Q: The target is a peptidase M15A C-terminal domain-containing protein from Pleurocapsales: MKLPSGKSVNSSTPIYNNSAFTWGEATKNCTRKLENLIIDSKLILSAEQIESNIIKCAQQLDLYRAALGGRPIIVNSWYRPVAVNNSVGGAKWSQHLCGLAADIRSNYYHSHKIYQLLDLAHYGGLGRYFSFVHVDLGKNRRWIVS

The starting antibody Fv is: VH: QVQLVQSGAEVKKPGESVKVSCKASGYTFTTYFIHWVRQAPGQGLEWMGWIFVSTGVTQYNEKFKGRVTITADKSTSTAYMELSSLRSEDTAVYYCARRKRFLKYWGQGTTVTVSS VL: DIQMTQSPSSLSASVGDRVTITCKASQNIFYRLAWYQQKPGKAPKLLISSDDELDSGVPSRFSGSGSGTDFTLTISSLQPEDFATYFCQQPNLLNPTFGQGTKVEIK

Modelled complex:
């Protein structure tokens, strides 16, 4: 898959040097090309900005992975192009559209524990679900689904 | 109430090391990050690093990497910052601070003076 | 590293004045900014925790605004206890950074 920056990546390519997260995890095995975000016929973000956003999100997730003892973090969902976000019933202004949100889980910690730790540190959106945690780099906000 | 009480002022010579303590009370010590921030005389605030007490994971400002070590003793609820190979420009007030999304609770500060 | 640049570095104002302090980030930090107040010989005190949310006990004359790279702290009517140095901070755990400070002095 070719990134907006011109870099060629595959599902195992780290998002940045030494990241535990890959472009495959951000893009559903490179099936989701990074696209300009257009809402109501207006350019909201360029594909290049979304690439940069994914890198920033990965840096934050690597820090949280380390704070959770370095155990693997499983990405359920990350970047969603508009068509994908619509197909899953995502919000019109979802941070997943911007590459700034990830739904994460762990085989070592229940979502309650992940949320408890991240709530101590995270500036941005944080939502607890039964089996995963949503984390994003948007406005600071919290919710619990159960 | 939440308190962070730091060790007393120190006078050091260049090349020596200093270890500042930060004793926490009024909360569960292991569930928070402890940050270290310094302020040279008449200067701004400079982040040095943090520890997540539960796991012992640390992150350091690259400026100090190799010279700074941040540790915590869970049994005494005390965090430590050690700075080695001291220089005169390391003269500053050193603060510990507890983080919950932001640095709300600060220690009183520890003055470290490095002079020949 | 994300550099945080405050303007002005110092200012003189009278009680009752409206004071505006700006903070510019070298790259997009979205909404993730904190403001601190520091009086001489004291540790910093948190004022605003999420670009625009006042910490408990902070007077309503303090307000924050901005997003992306440009942020503003406003004191709507300066009081005698507000003469202090103000710092912005981007609080990213990877590499937290502070602005250089803005000293607010009595005119």
């Amino acid at each position: 898959m070719k990134l907006p920056s011109g870099k060629s990546v595959n599902s195992s390519t780290p998002i940045y040097n030494n990241s535990a997260f890959t472009w495959g995890e951000a893009t559903k095995n490179c099936t989701r090309k990074l696209e300009n975000l257009i809402i109501d016929s207006k350019l909201i973000l360029s594909a290049e900005q979304i690439e940069s956003n994914i890198i920033k999100c990965a840096q934050q997730l690597d820090l949280y992975r380390a704070a959770l003892g370095g155990r693997p973090i499983i990405v359920n969902s990350w970047y969603r192009p508009v068509a994908v976000n619509n197909s899953v019933g995502g919000a019109k202004w979802s941070q997943h559209l911007c590459g700034l949100a990830a739904d994460i889980r762990s085989n070592y910690y229940h979502s309650h524990k992940i949320y408890q730790l991240l709530d101590l540190a995270h500036y941005g959106g944080l939502g607890r679900y039964f089996s995963f945690v949503h984390v994003d780099l948007g406005k600071n906000r919290r919710w619990i689904v159960s | 109430q939440v308190q962070l009480v730091q060790s007393g002022a120190e006078v050091k010579k260049p090349g020596e090391s200093v270890k500042v303590s930060c004793k926490a009370s009024g909360y569960t010590f292991t569930t928070y990050f402890i940050h270290w921030v310094r302020q040279a005389p008449g200067q701004g605030l400079e982040w040095m690093g943090w520890i997540f007490v539960s796991t012992g994971v640390t992150q350091y400002n690259e400026k100090f990497k190799g010279r700074v070590t941040i540790t915590a003793d869970k049994s005494t609820s005390t965090a430590y910052m050690e700075l080695s190979s001291l220089r005169s420009e390391d003269t500053a007030v050193y603060y510990c601070a507890r983080r919950k999304r932001f640095l709300k609770y600060w220690g009183q500060g520890t003055t470290v003076t490095v002079s020949s | 590293d994300i550099q945080m640049t405050q303007s002005p570095s110092s200012l003189s104002a009278s009680v009752g004045d409206r004071v505006t302090i700006t903070c510019k980030a070298s790259q997009n930090i979205f909404y993730r900014l904190a403001w601190y107040q520091q009086k001489p010989g004291k540790a910093p005190k948190l004022l605003i925790s999420s670009d625009d949310e006042l910490d408990s006990g902070v007077p309503s004359r303090f307000s924050g605004s901005g997003s992306g790279t440009d942020f503003t702290l406003t004191i709507s009517s300066l009081q005698p206890e507000d003469f202090a140095t103000y710092f912005c901070q981007q609080p990213n755990l990877l590499n937290p950074t502070f602005g250089q400070g803005t000293k607010v002095e009595i005119k």

A: All structures and binding effects here come from assessing modelled interfaces, not from measurement.

Q: Numbering each chain sequentially, step 1 is VH Phe52→Ile in CDR-H2. The starting pose is too uncertain to assign contacts. Tell me plainly whether this helps or harms binding.

A: Neither, really, in the prediction. The pose stays unresolved, so the start remains the reference, the best design so far.

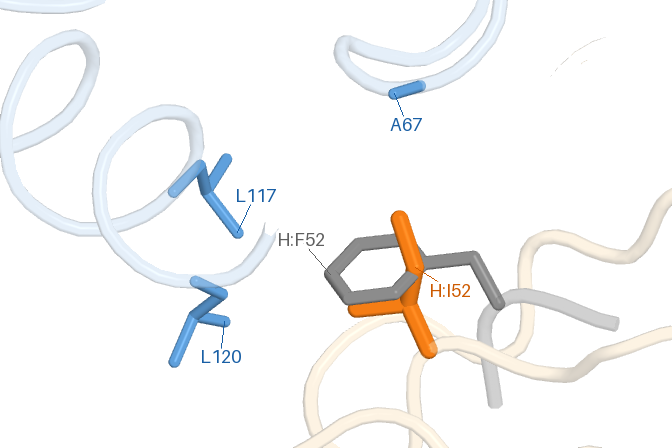
VH Phe52→Ile with target Ala67, Leu117 and Leu120, showing the old side chain in gray, the new in orange and the target in blue. Throughout, dashed lines are the polar contacts of just the one model drawn; only those that persist from model to model count as bonds in the text.

Q: Step 2 is VL Ser49→Ala, in the framework, again without known contacts. Say what it does to the interaction.

A: Nothing notable is predicted. Removing the hydroxyl leaves the pose uncertain, and serine stays.

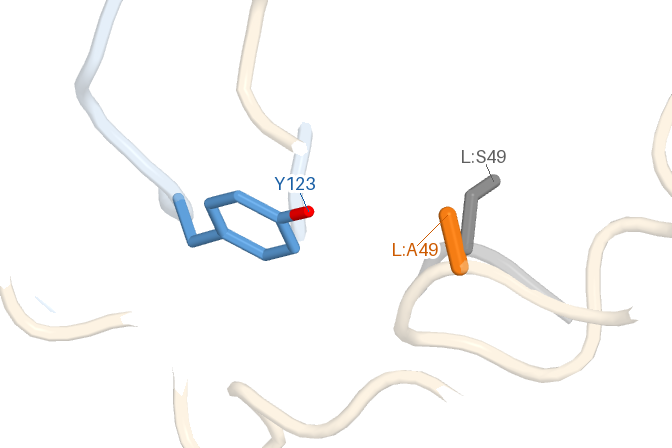
VL Ser49→Ala with target Tyr123.

Q: Step 3 is VH Thr55→Asn in CDR-H2, whose partners are also undefined. Identify its impact on binding strength.

A: Predicted strength is unaffected. This polar swap yields no reliable pose and is not kept.

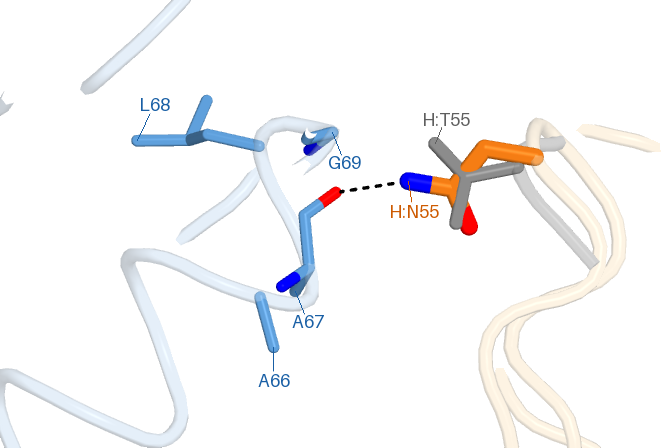
VH Thr55→Asn with target Ala66, Ala67, Leu68 and Gly69.

Q: Step 4 is VH Arg101→Gln/VL Leu93→Trp, in CDR-H3 and CDR-L3, neither with assignable contacts. Do they help or harm?

A: They harm predicted binding and are dropped. One removes a charge and one adds bulk, but without a dependable pose the cause is unclear.

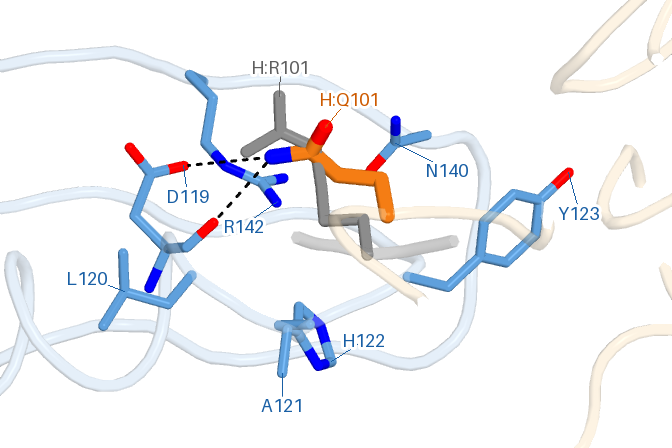
VH Arg101→Gln with target Asp119, Leu120, Tyr123 and Arg142.

Q: Step 5 is VH Arg99→Gln in CDR-H3, likewise without defined partners. What does it do to the interaction?

A: It greatly tightens the modelled interaction and becomes the reference. A credible pose emerges, with the glutamine grazing target Leu120 and Ala121. Such light contact suggests the gain comes from removing a long, charged side chain beside a nonpolar patch.

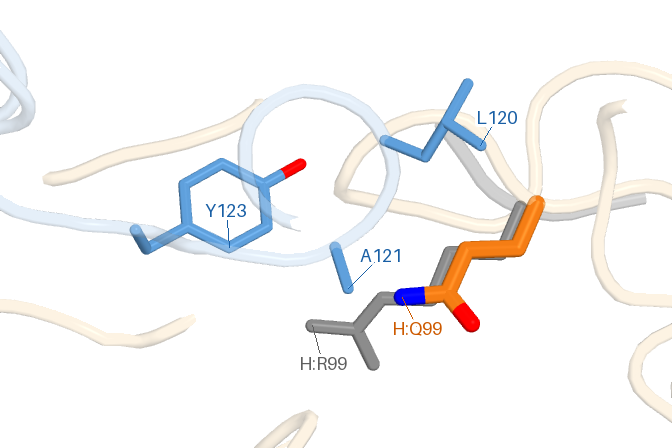
VH Arg99→Gln with target Leu120, Ala121 and Tyr123.

Q: Step 6 is VH Phe33→Trp/VH Ser54→Phe. The CDR-H1 phenylalanine rests on target Ala67 and Ala121, while the CDR-H2 serine has no stable partner. What is the impact on binding strength?

A: Predicted strength increases greatly, and both edits join the reference. The tryptophan keeps both alanines, and VH Phe54 reaches target Tyr109 and Leu117. VH Phe52 and Val57 gain contact with target Ala67, and VH Thr55 with Leu68, though VH Arg101 leaves target Tyr123. Covering more hydrophobic surface probably helps, but the two edits' shares cannot be separated.

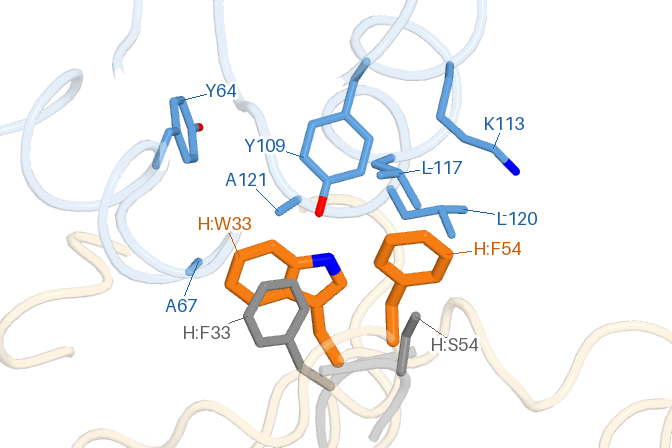
VH Phe33→Trp/VH Ser54→Phe with target Tyr64, Ala67, Tyr109, Leu117 and Ala121.

Q: Step 7 is VH Phe54→Leu, replacing the ring against target Tyr109 and Leu117. Does it help or harm?

A: It harms predicted binding, so phenylalanine stays. Leucine keeps target Leu117 but loses Tyr109, suggesting that spanning both takes a ring's reach.

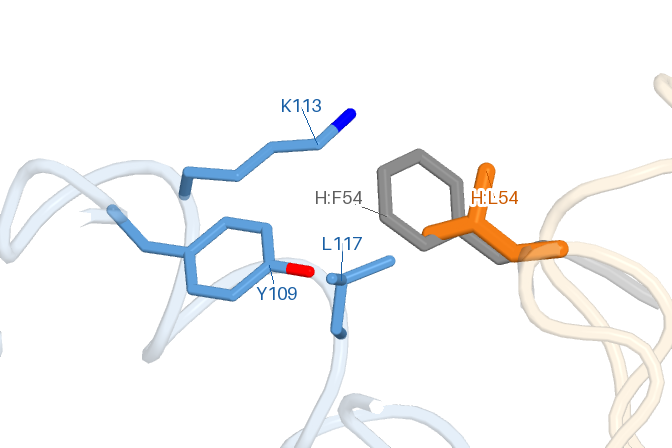
VH Phe54→Leu with target Tyr109, Lys113 and Leu117.

Q: Step 8 is VL Ser50→Thr in CDR-L2. The serine lies against target Tyr123, hydrogen-bonding to it through backbone and side chain. Say what happens to the interaction.

A: Nothing notable; the modelled interaction holds, as does the reference. Threonine retains only the backbone bond, so the serine's other contacts appear dispensable.

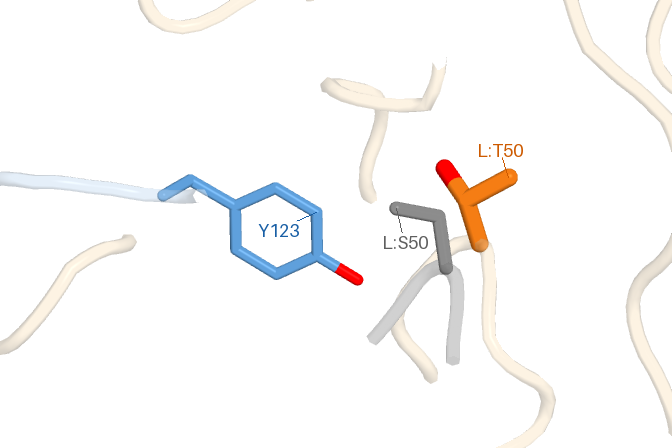
VL Ser50→Thr with target Tyr123.

Q: Step 9 is VL Ser50→Phe, replacing that same partner of target Tyr123. Identify the impact on binding strength.

A: Predicted strength is about the same, and serine stays. The ring meets target Tyr123 and Asn140 without hydrogen bonds. VL Arg32 loses its bond to target Gln60, and VH Gln99 switches its bond from the target's Ala121 backbone to Tyr123. VH Lys100 and Arg101 gain contact with target Leu120 and Ala121, respectively, perhaps offsetting the losses.

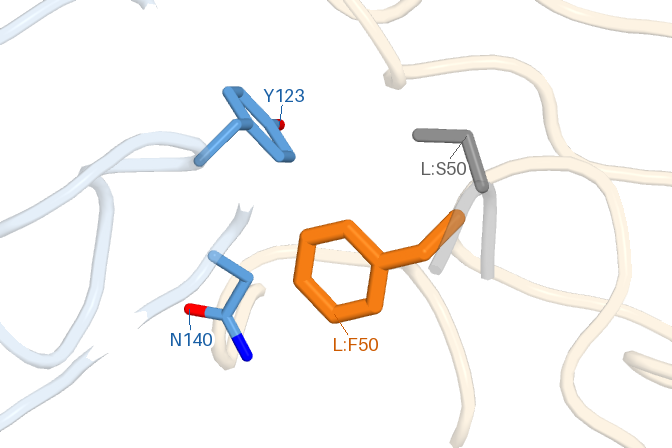
VL Ser50→Phe with target Tyr123 and Asn140.

Q: Step 10 is VL Asn28→Asp in CDR-L1, where asparagine just brushes target Lys56. Help or harm?

A: Neither, by prediction, and it is not kept. Aspartate only skims target Gln49 and Lys56, probably too loosely for the opposite charges to matter.

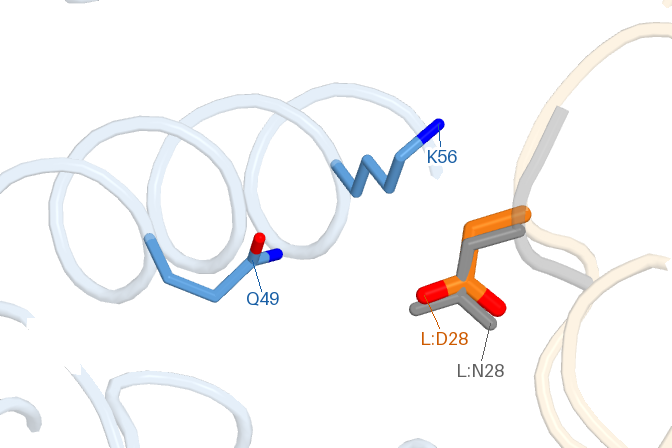
VL Asn28→Asp with target Gln49 and Lys56.

Q: Step 11 is VH Phe52→Ile/VL Tyr31→Phe. The phenylalanine now sits on target Ala67 and Leu117, and the CDR-L1 tyrosine on target Gly138 and Lys139. What do these do to the interaction?

A: They loosen the modelled interaction sharply and are discarded. VL Phe31 keeps both partners, but VH Ile52 loses target Leu117. VH Thr55 and Val57 also lose their hold on target Ala67 and Leu68, while VL Leu93 gains Ala121. That implicates the isoleucine without isolating it. In step 1 it may simply have had no settled interface to disturb.

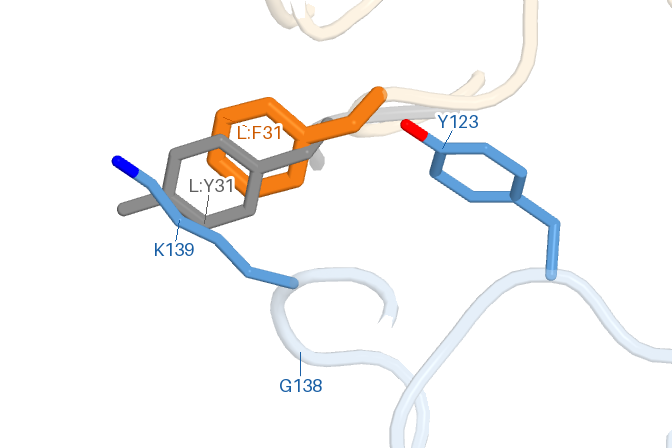
VL Tyr31→Phe with target Tyr123, Gly138 and Lys139.

Q: Step 12 is VH Val57→Asn/VH Phe102→Lys. The CDR-H2 valine contacts target Ala67, and the CDR-H3 phenylalanine target Tyr123. How does binding strength respond?

A: Predicted strength decreases greatly, so neither is kept. Asparagine hydrogen-bonds to the target's Ala66 backbone, and lysine scarcely reaches Tyr123. VH Arg101 gains a backbone bond to that tyrosine, but VH Phe54 loses target Tyr109 and VL Tyr31 loses Gly138. The new bonds apparently cannot repay the lost nonpolar packing, though either edit could be responsible.

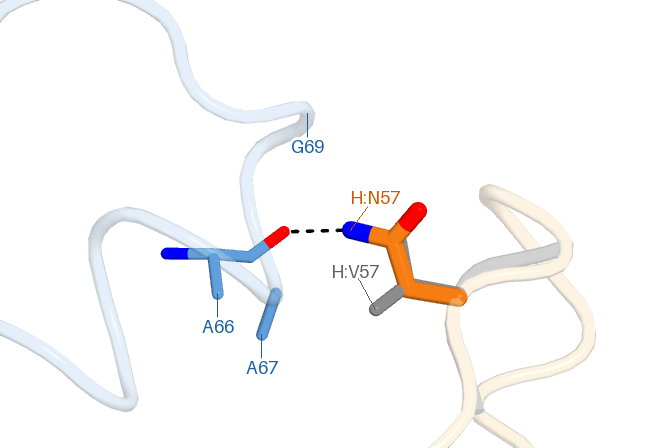
VH Val57→Asn with target Ala66, Ala67 and Gly69.

Q: Step 13 is VL Asp51→Ala/VL Leu93→Asn. The CDR-L2 aspartate grazes target Tyr123 and Lys139, and the leucine leans on target Leu63. Do they help or harm?

A: Neither, really, in the prediction, so the reference stands. Alanine makes no lasting contact, while asparagine keeps target Leu63, now joined by VH Trp50. VH Arg101 gains target Tyr123, and VL Tyr31 loses Gly138. Neither original side chain seems essential.

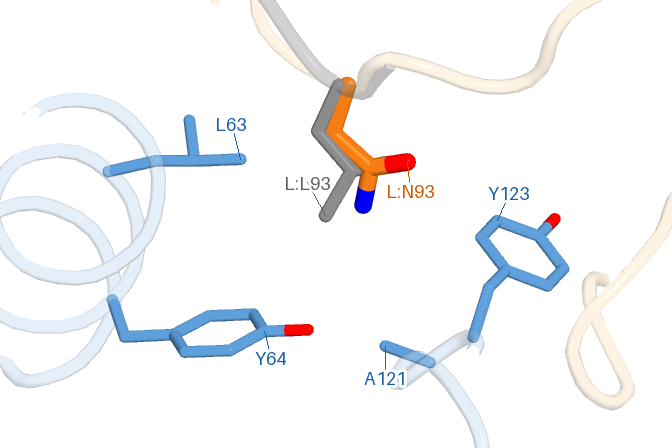
VL Leu93→Asn with target Leu63, Tyr64, Ala121 and Tyr123.

Q: Step 14 is VL Ser50→Tyr, again replacing the serine bonded to target Tyr123. Say what it does to the interaction.

A: It loosens the modelled interaction and is dropped. Tyrosine contacts target Tyr123 and Asn140, hydrogen-bonding to the latter. VL Arg32 loses target Gln60, as in step 9, but VL Phe30 also loses Leu137, and CDR-H3 gains nothing. Since phenylalanine is tolerated, accommodating the extra hydroxyl may be the problem.

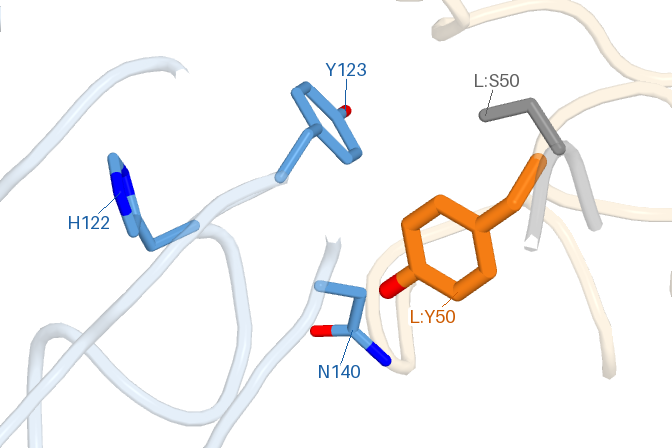
VL Ser50→Tyr with target His122, Tyr123 and Asn140.

Q: Step 15 is VH Phe52→Ala, on its own, at the ring touching target Ala67 and Leu117. Identify the impact on binding strength.

A: Predicted strength decreases greatly, and phenylalanine stays. Alanine hardly reaches target Ala67 and misses Leu117. VH Trp33 and Trp50 gain target Leu63, and VL Leu93 gains Ala121, while VL Phe30 and Tyr31 lose Leu137 and Gly138. The ring probably braces the whole pose by bridging two target helices.

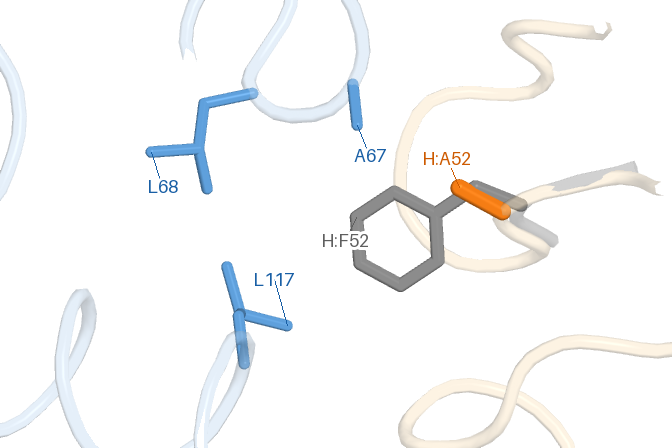
VH Phe52→Ala with target Ala67, Leu68 and Leu117.

Q: Step 16 is VH Val57→Phe, at the valine against target Ala67. Tell me whether it helps or harms.

A: Neither, as modelled, so valine stays. The ring covers target Ala66 and Ala67, VH Trp33 bonds to the target's Leu117 backbone, and VH Trp50 reaches Leu63. Extra contacts evidently need not mean a predicted gain.

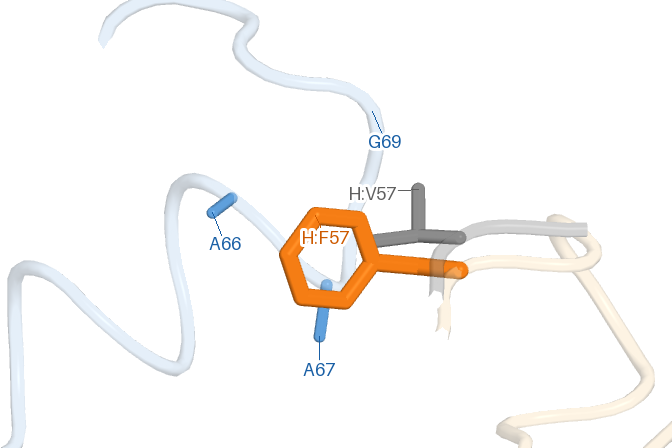
VH Val57→Phe with target Ala66, Ala67 and Gly69.

Q: Step 17 is VL Leu93→His, replacing the leucine on target Leu63. What does it do to the interaction?

A: It tightens the modelled interaction and becomes the reference. Histidine lightly touches target Gln59 and Gln60, while VH Trp50 takes up Leu63. A polar ring may suit those glutamines, but the contacts do not fully explain the gain, since that tryptophan contact also appears in steps without improvement.

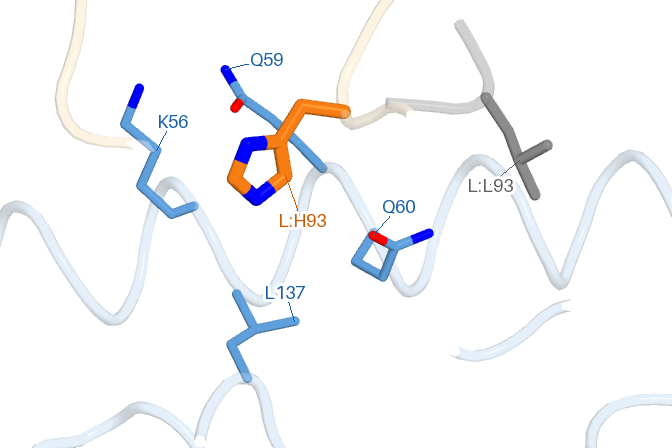
VL Leu93→His with target Lys56, Gln59, Gln60 and Leu137, with the old binder overlaid on the new pose.

Q: Which design is best overall?

A: The one carrying VH Phe33→Trp/VH Ser54→Phe/VH Arg99→Gln/VL Leu93→His. It has a confidently modelled interface and far better predicted binding than the start.

Its sequence is: VH: QVQLVQSGAEVKKPGESVKVSCKASGYTFTTYWIHWVRQAPGQGLEWMGWIFVFTGVTQYNEKFKGRVTITADKSTSTAYMELSSLRSEDTAVYYCARQKRFLKYWGQGTTVTVSS VL: DIQMTQSPSSLSASVGDRVTITCKASQNIFYRLAWYQQKPGKAPKLLISSDDELDSGVPSRFSGSGSGTDFTLTISSLQPEDFATYFCQQPNHLNPTFGQGTKVEIK

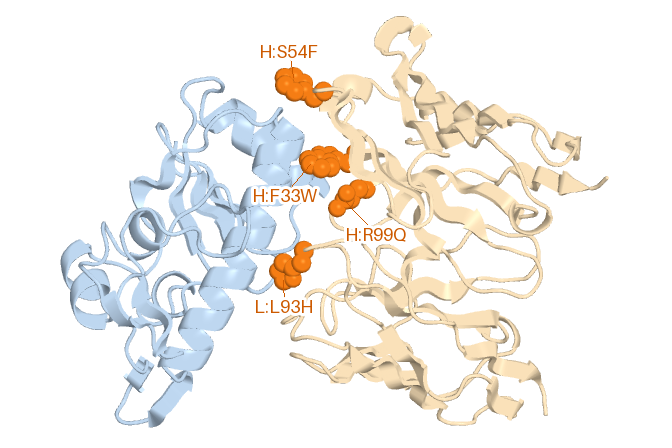
The final complex, with the target pale blue, the binder pale orange and side chains changed from the start as orange spheres.

Q: What does this target want from a binder?

A: The predictions favor aromatic coverage of its hydrophobic helix faces. VH Trp33 covers target Tyr64, Ala67 and Ala121, VH Trp50 covers Leu63 and Ala67, VH Phe52 bridges Ala67 and Leu117, and VH Phe54 spans Tyr109 and Leu117. They also favor neutral glutamine at VH 99, bonded to the target's Ala121 backbone, and histidine at VL 93.

Around this core, VH Phe102 and VL Ser50 contact target Tyr123, VH Arg101 forms a salt bridge with target Asp119 despite nearby Arg142, and VL Phe30 packs against target Leu100 and Leu137, though not all are tested singly.

The predictions argue against shrinking the rings at VH 52 or 54, arginine at VH 99, tyrosine at VL 50, and making VH 57 and 102 polar together.